Researcher: The target is the Tetracyclin repressor-like C-terminal domain-containing protein from Streptomyces: MLGLVESTIAEALERAKASGELTADKDPVELARLFTTFIQGLRVMGAAQAGRKFLESAITAVMRTLD

The starting minibinder is: EEEEEEEEEEEEDDEEEEIIALLYLIVIKLERRFVAELRRANRAARSGGGGGVSPLEALIKQLKKLAKYYVDVMEEVKKIRKKKKKAKKKKKKQ

This is the structural model for those sequences.
Amino acid sequence: MLGLVESTIAEALERAKASGELTADKDPVELARLFTTFIQGLRVMGAAQAGRKFLESAITAVMRTLD
Amino acid sequence: EEEEEEEEEEEEDDEEEEIIALLYLIVIKLERRFVAELRRANRAARSGGGGGVSPLEALIKQLKKLAKYYVDVMEEVKKIRKKKKKAKKKKKKQ
Repeated sequence: MLGLVESTIAEALERAKASGELTADKDPVELARLFTTFIQGLRVMGAAQAGRKFLESAITAVMRTLD
Repeated sequence: EEEEEEEEEEEEDDEEEEIIALLYLIVIKLERRFVAELRRANRAARSGGGGGVSPLEALIKQLKKLAKYYVDVMEEVKKIRKKKKKAKKKKKKQ
């Protein structure tokens, strides 16, 4: 499952880079690993009762890596 | 070594735990849907169709959905466990 998640995200980011949606300085594989790790962290931190505000702030931050 | 009262309380706990387990099953299904929807967008882009959501747009959309559901599910589990704790205290007081 994790390998499939990572490779699927990496392909999406590679295509975004080719289309110009993602800037040339971004590394699709590096970001895919970050996003895969982040998805697992959401589940862990949710179960640890981090709360809505915490999780929403983390989501905003990870999305900024795409800018 | 189960008493009648403990069996009754255990049955109530089992019902609440069953609801919590169903909520976690929903989370698992959403993770599978995340991958499926993103793969669908990737396939459409590979074939040059271009008629759907781009893979980047799909990634952002599906990640936000997944995160929202994690938050919603965890808040619901917290409510169920809080009610269970309160009910247990009432029984002990009697």

Modeller: All structures and binding effects here are computed predictions, not laboratory measurements.

Researcher: The first candidate is I28->D+P55->M+L59->F. Binder I28 has no steady contact, P55 touches target A12 and R15, and L59 meets target I9, L13 and F35. What happens?

Modeller: Predicted binding is improved, and this becomes the baseline. Binder F59 additionally reaches target L66, M55 adds target A16 and a backbone hydrogen bond to E21, and D28 grazes target R43. The larger side chains plausibly fill the hydrophobic surface better, though no swap is isolated.

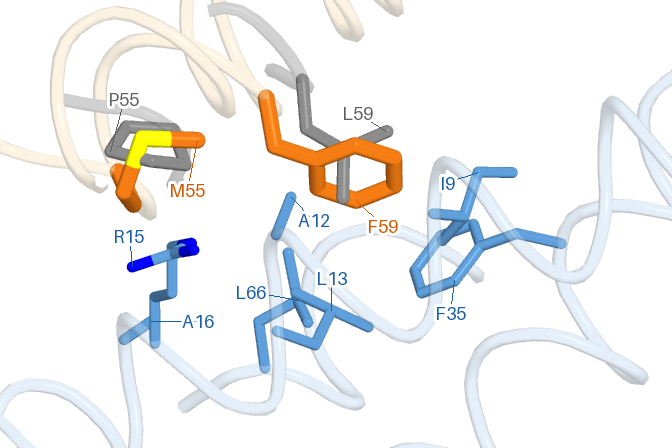
L59->F and P55->M near target I9, L13, A16 and F35, with old side chains gray, new ones orange and target residues blue. Here and below, any dashes link polar atoms that lie close in one sampled model; some don't hold up in repeat predictions, and the text doesn't count them.

Researcher: What about R32->L+L56->I+F59->E? In the target, R32 touches M1, L56 contacts E21, L22 and L66, and F59 occupies that hydrophobic patch.

Modeller: It is a far poorer predicted binder, with no reliable placement. Burying a charge at binder position 59 is the likeliest cause.

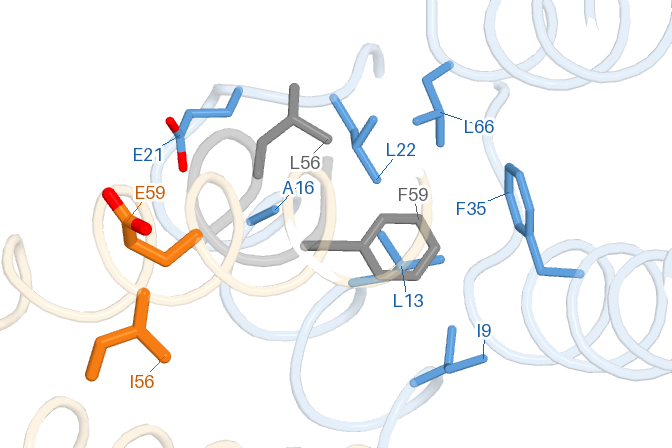
F59->E and L56->I, overlaid on the baseline pose near target I9, L13, L22 and F35.

Researcher: And E31->T+N42->M+L56->R? Binder E31 bonds to target Q40 and R43, N42 to target T8's backbone, and L56 lies against target L22.

Modeller: Predicted binding is essentially unchanged. Binder T31 touches target M1 instead, M42 lies along target E11, A12 and R15, and R56 forms a salt bridge with target D67. Gains may offset losses.

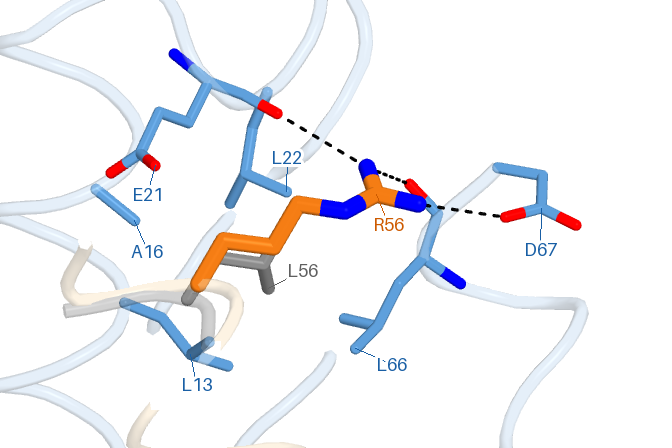
L56->R near target E21, L22, L66 and D67.

Researcher: Y70->M alone? That second-helix tyrosine rests against target I39 and L42.

Modeller: This is predicted to stabilize the complex and joins the baseline. Binder M70 contacts target L42 and R43, while binder M74 gains target R43 and binder Y24 gains target A47. A slimmer, flexible side chain may let the neighbours settle closer.

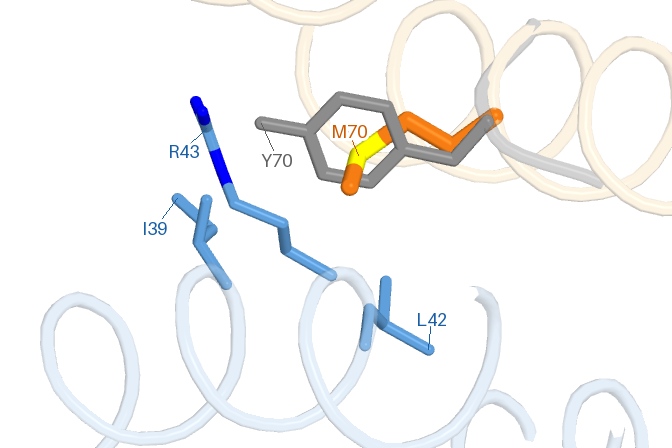
Y70->M beside target I39, L42 and R43.

Researcher: V27->E+N42->R+F59->G? Binder V27 touches target R43, N42 bonds to the target backbone at T8 and A12, and F59 fills the hydrophobic patch.

Modeller: Predicted binding is sharply reduced, and no dependable pose emerges. Glycine would empty the patch and weaken the binder's helix, though the other swaps may contribute.

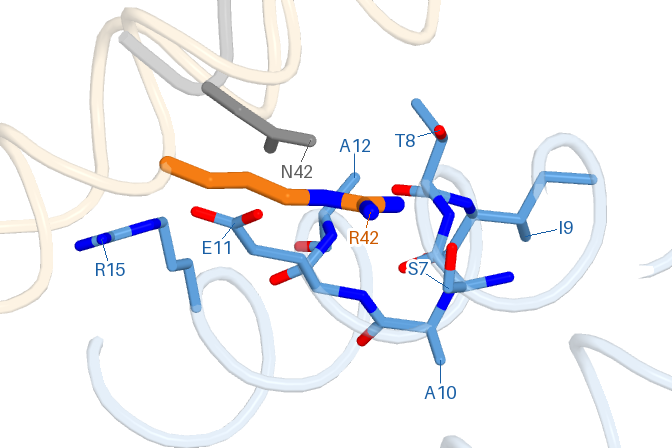
N42->R, overlaid on the baseline pose near target T8, E11, A12 and R15.

Researcher: R32->M+A36->I+I60->R? Binder R32 touches target M1, A36 has no consistent partner, and I60 meets target L66.

Modeller: Predicted binding stays level. Binder M32 and R60 keep those contacts, R60 adds a salt bridge to target D67, and I36 remains unengaged. These positions seem permissive.

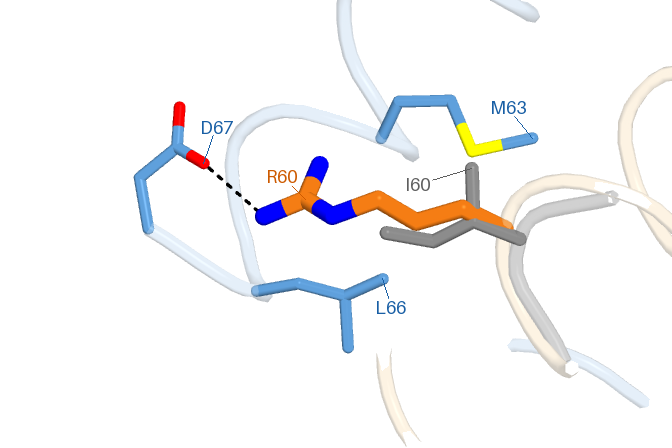
I60->R near target M63, L66 and D67.

Researcher: What does I60->R do by itself, replacing the isoleucine against target L66?

Modeller: It leaves predicted binding about the same. The arginine lies along target M63 and L66 and pairs with D67. Exposed salt bridges often gain little, because water competes for both charges.

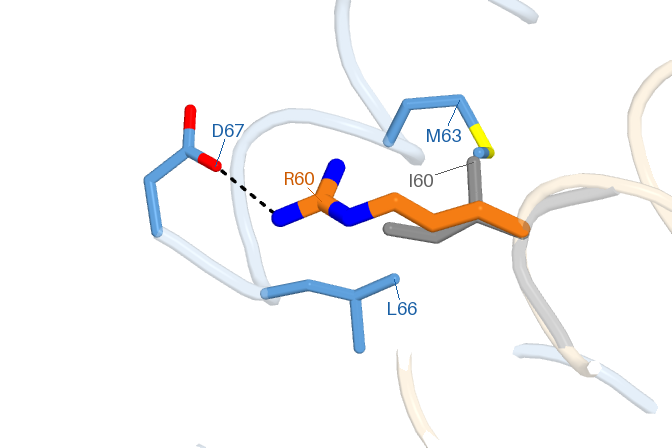
I60->R alone, beside target M63, L66 and D67.

Researcher: L23->M? This first-helix leucine has no steady target contact.

Modeller: That is a poorer predicted binder. The methionine makes no lasting contact either, so the contacts don't explain it.

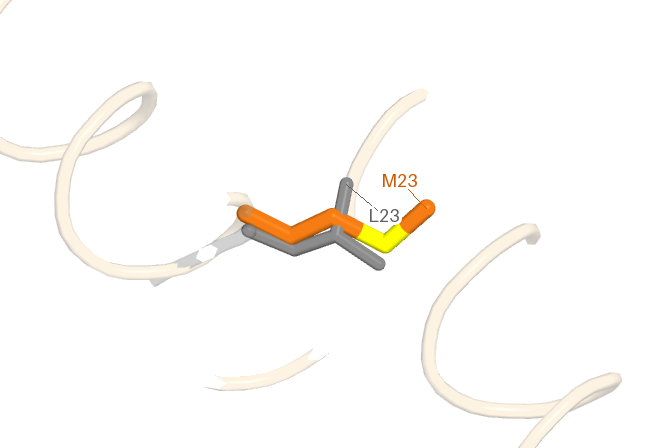
L23->M, with no target residue near enough to draw.

Researcher: S54->T, where the binder's loop hydrogen bonds to target E21?

Modeller: Predicted binding holds steady. Threonine keeps the bond and adds some packing against target E21, so either hydroxyl appears sufficient.

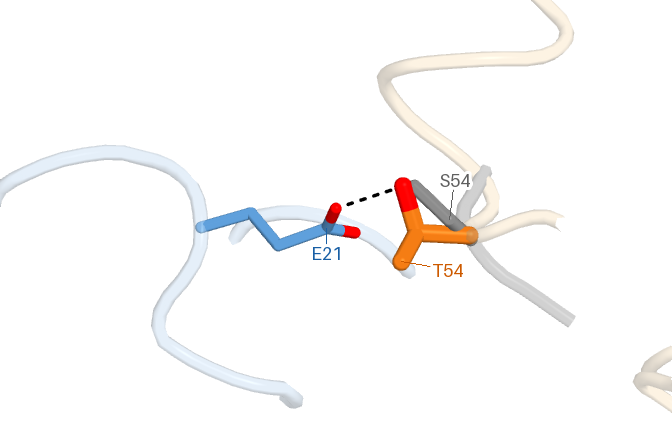
S54->T beside target E21.

Researcher: D28->E+A67->I+R81->F? Binder D28 now has a salt bridge to target R43, A67 touches target I59, and R81 meets target Q49.

Modeller: Together they are predicted to destabilize the complex. Binder E28 only brushes target R43, I67 adds target L42, and F81 keeps target Q49. Binder F34 also loses target I39, so the bulkier isoleucine may nudge the helices, but the lost salt bridge could matter too.

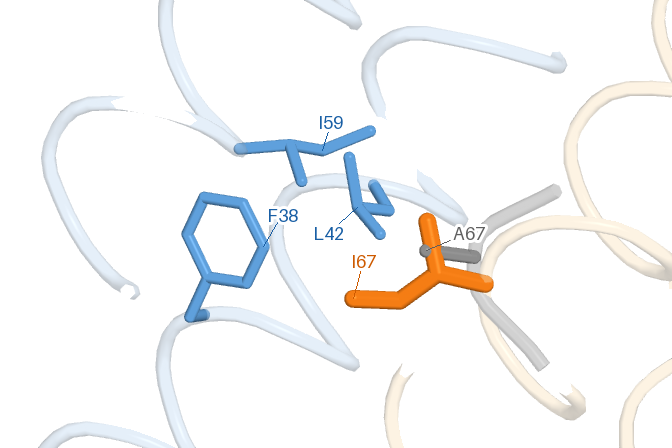
A67->I near target F38, L42 and I59.

Researcher: V35->I? The valine sits against target L4 and V5.

Modeller: There is no real change in predicted binding. Isoleucine keeps both and reaches target M1, suggesting spare room there.

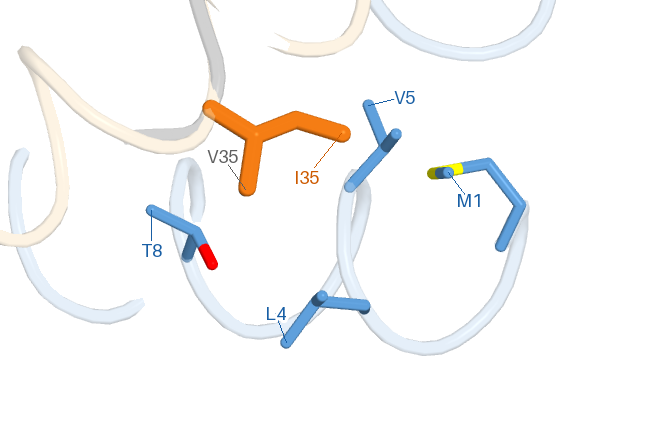
V35->I near target M1, L4, V5 and T8.

Researcher: V27->I+R46->Q+F59->M? Binder V27 touches target R43, R46 pairs with target E11 beside R15, and F59 spans target I9, L13, F35 and L66.

Modeller: Predicted binding is greatly reduced. Binder M59 retains only target F35, while I27 and Q46 scarcely reach target R43 and R15, respectively. An underfilled patch is my main suspect, although the salt bridge goes too.

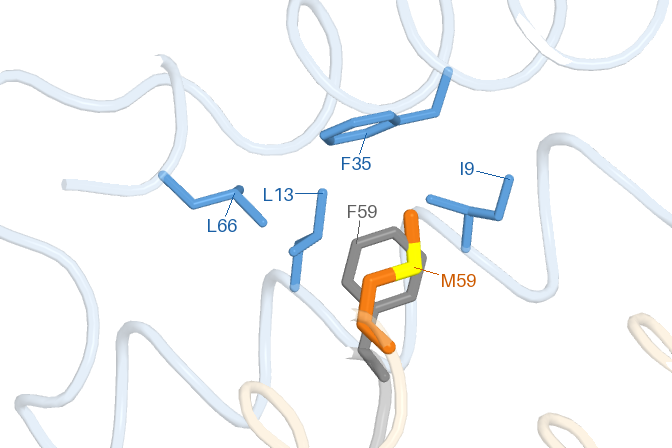
F59->M near target I9, L13, F35 and L66.

Researcher: R39->K+N42->Y+R81->Y? Binder R39 lies along target L4 and T8, N42 bonds to the target's backbone, and R81 touches target Q49.

Modeller: This is a much poorer predicted binder. Binder Y42 meets target E11 and R15 without the backbone bonds, K39 hardly reaches its partners, and Y81 keeps target Q49. Binder D28 and R46 lose their salt bridges. Perhaps a rigid ring at 42 displaces the helix where flexible methionine could fit.

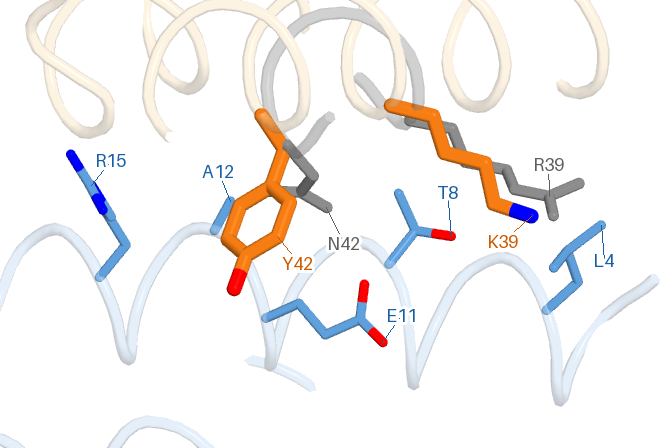
N42->Y and R39->K near target L4, T8, E11 and R15.

Researcher: I60->L+L63->K+E75->D? Binder I60 touches target L66, L63 nestles among target F35, I39 and M63, and E75 bonds to target R52's backbone.

Modeller: They are predicted to destabilize the complex severely, leaving its arrangement uncertain. Lysine at binder position 63 probably forces a charge into the hydrophobic core.

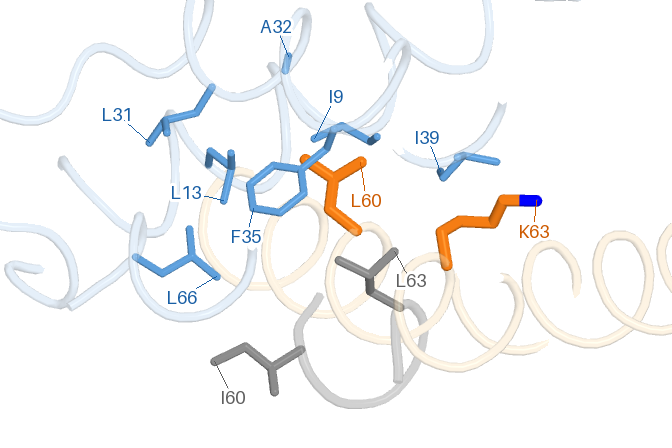
I60->L and L63->K, overlaid on the baseline pose near target F35, I39 and L66.

Researcher: V27->E+L38->I+K64->P? Binder V27 meets target R43, L38 covers target T8, I9 and A12, and K64 touches target M63.

Modeller: Predicted binding is reduced drastically, without a trustworthy pose. Proline likely disrupts the binder's second helix. However, V27->E also appeared in an earlier candidate that lost its pose, and L38->I isn't cleared.

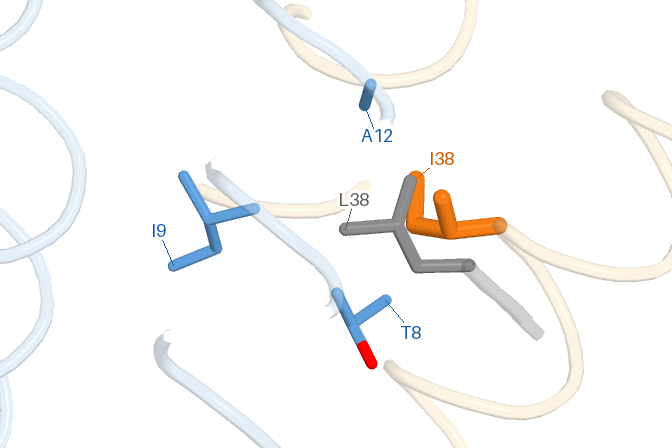
L38->I near target T8, I9 and A12.

Researcher: V35->L+R46->D+D72->E? Binder V35 contacts target L4 and V5, while R46 and D72 pair with target E11 and R52, respectively.

Modeller: Predicted binding is comparable to the baseline's. Binder L35 adds target T8, E72 keeps its salt bridge, and D46 switches to target R15. With target E11 and R15 side by side, either charge apparently finds both a partner and a repulsion.

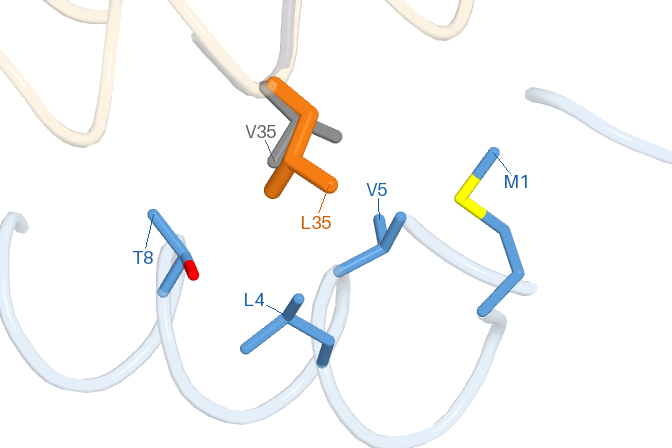
V35->L near target M1, L4, V5 and T8.

Researcher: R39->L, replacing the arginine along target L4 and T8?

Modeller: Predicted binding is unchanged overall. Leucine keeps only target T8, so the charge seems dispensable.

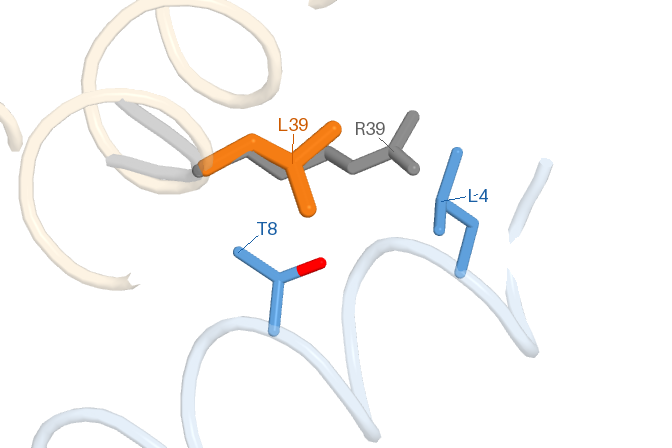
R39->L beside target L4 and T8.

Researcher: E31->Q+V35->A+L56->I? Binder E31 bonds to target Q40 and R43, V35 covers target L4 and V5, and L56 contacts target E21, L22 and L66.

Modeller: The result is a far poorer predicted binder. Binder Q31 trades its bonds for contact with target I39, and A35 touches only target T8. Binder I56 gains target A16 but loses L22 and the backbone bond to E21. Several losses probably add up.

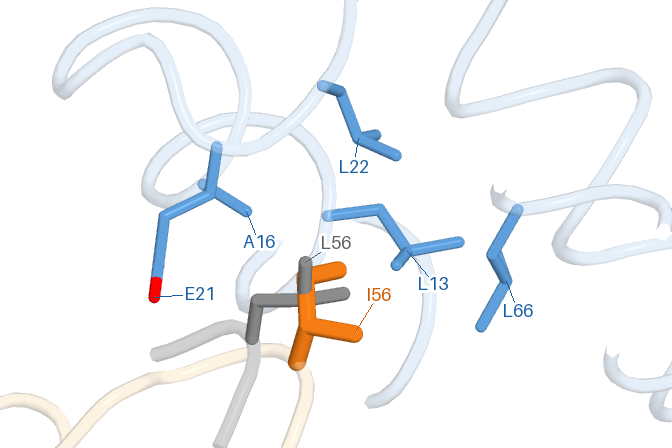
L56->I near target A16, E21, L22 and L66.

Researcher: And E31->Q alone, at that contact with target Q40 and R43?

Modeller: Predicted binding is reduced, though less severely. Glutamine bonds to target Q40 and touches V5 and I39, but binder positions 31 and 28 both lose their salt bridges to target R43. That may explain it, although threonine was tolerated alongside other swaps, so the charge isn't always essential.

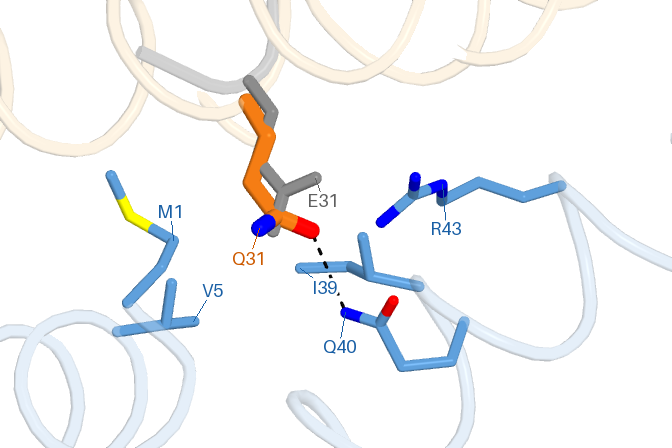
E31->Q near target V5, I39, Q40 and R43.

Researcher: Which design is best overall?

Modeller: The one carrying I28->D+P55->M+L59->F+Y70->M. It is a far better predicted binder than the start, with a confidently modelled interface: EEEEEEEEEEEEDDEEEEIIALLYLIVDKLERRFVAELRRANRAARSGGGGGVSMLEAFIKQLKKLAKYMVDVMEEVKKIRKKKKKAKKKKKKQ

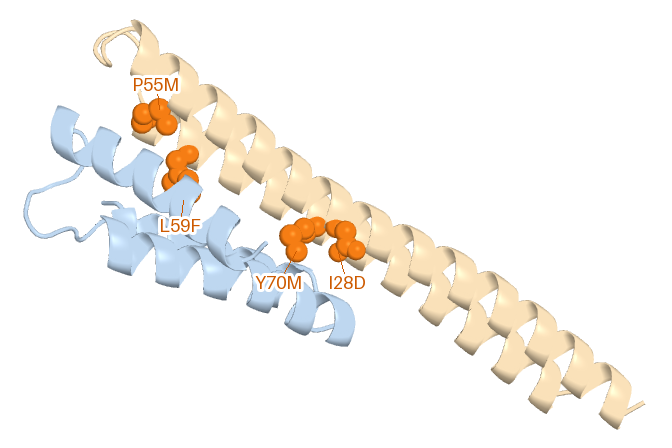
The final complex, with the target pale blue, the binder pale orange and changed side chains as orange spheres.

Researcher: What does this target want from a binder?

Modeller: The predictions favor two intact helices presenting a hydrophobic core. Binder F59 and L63 cover target I9, L13, F35, I39, M63 and L66, flanked by binder F34, L38, M55 and L56. Methionine is preferred over tyrosine at binder position 70, and a medium aliphatic side chain suits 35.

Around that core, they favor binder acids at 28 and 31 facing target R43, asparagine at 42 against the target backbone, and a hydroxyl at 54 for target E21. Binder positions 32, 39, 46 and 60 tolerate some variation, without predicted gain.

Avoid charged or small residues at binder position 59, charge at 63, proline within a helix, and perhaps bulky replacements at 42 or 67 that cannot flex. Those warnings are inferred from combined swaps, whereas E31->Q and L23->M each reduce predicted binding alone.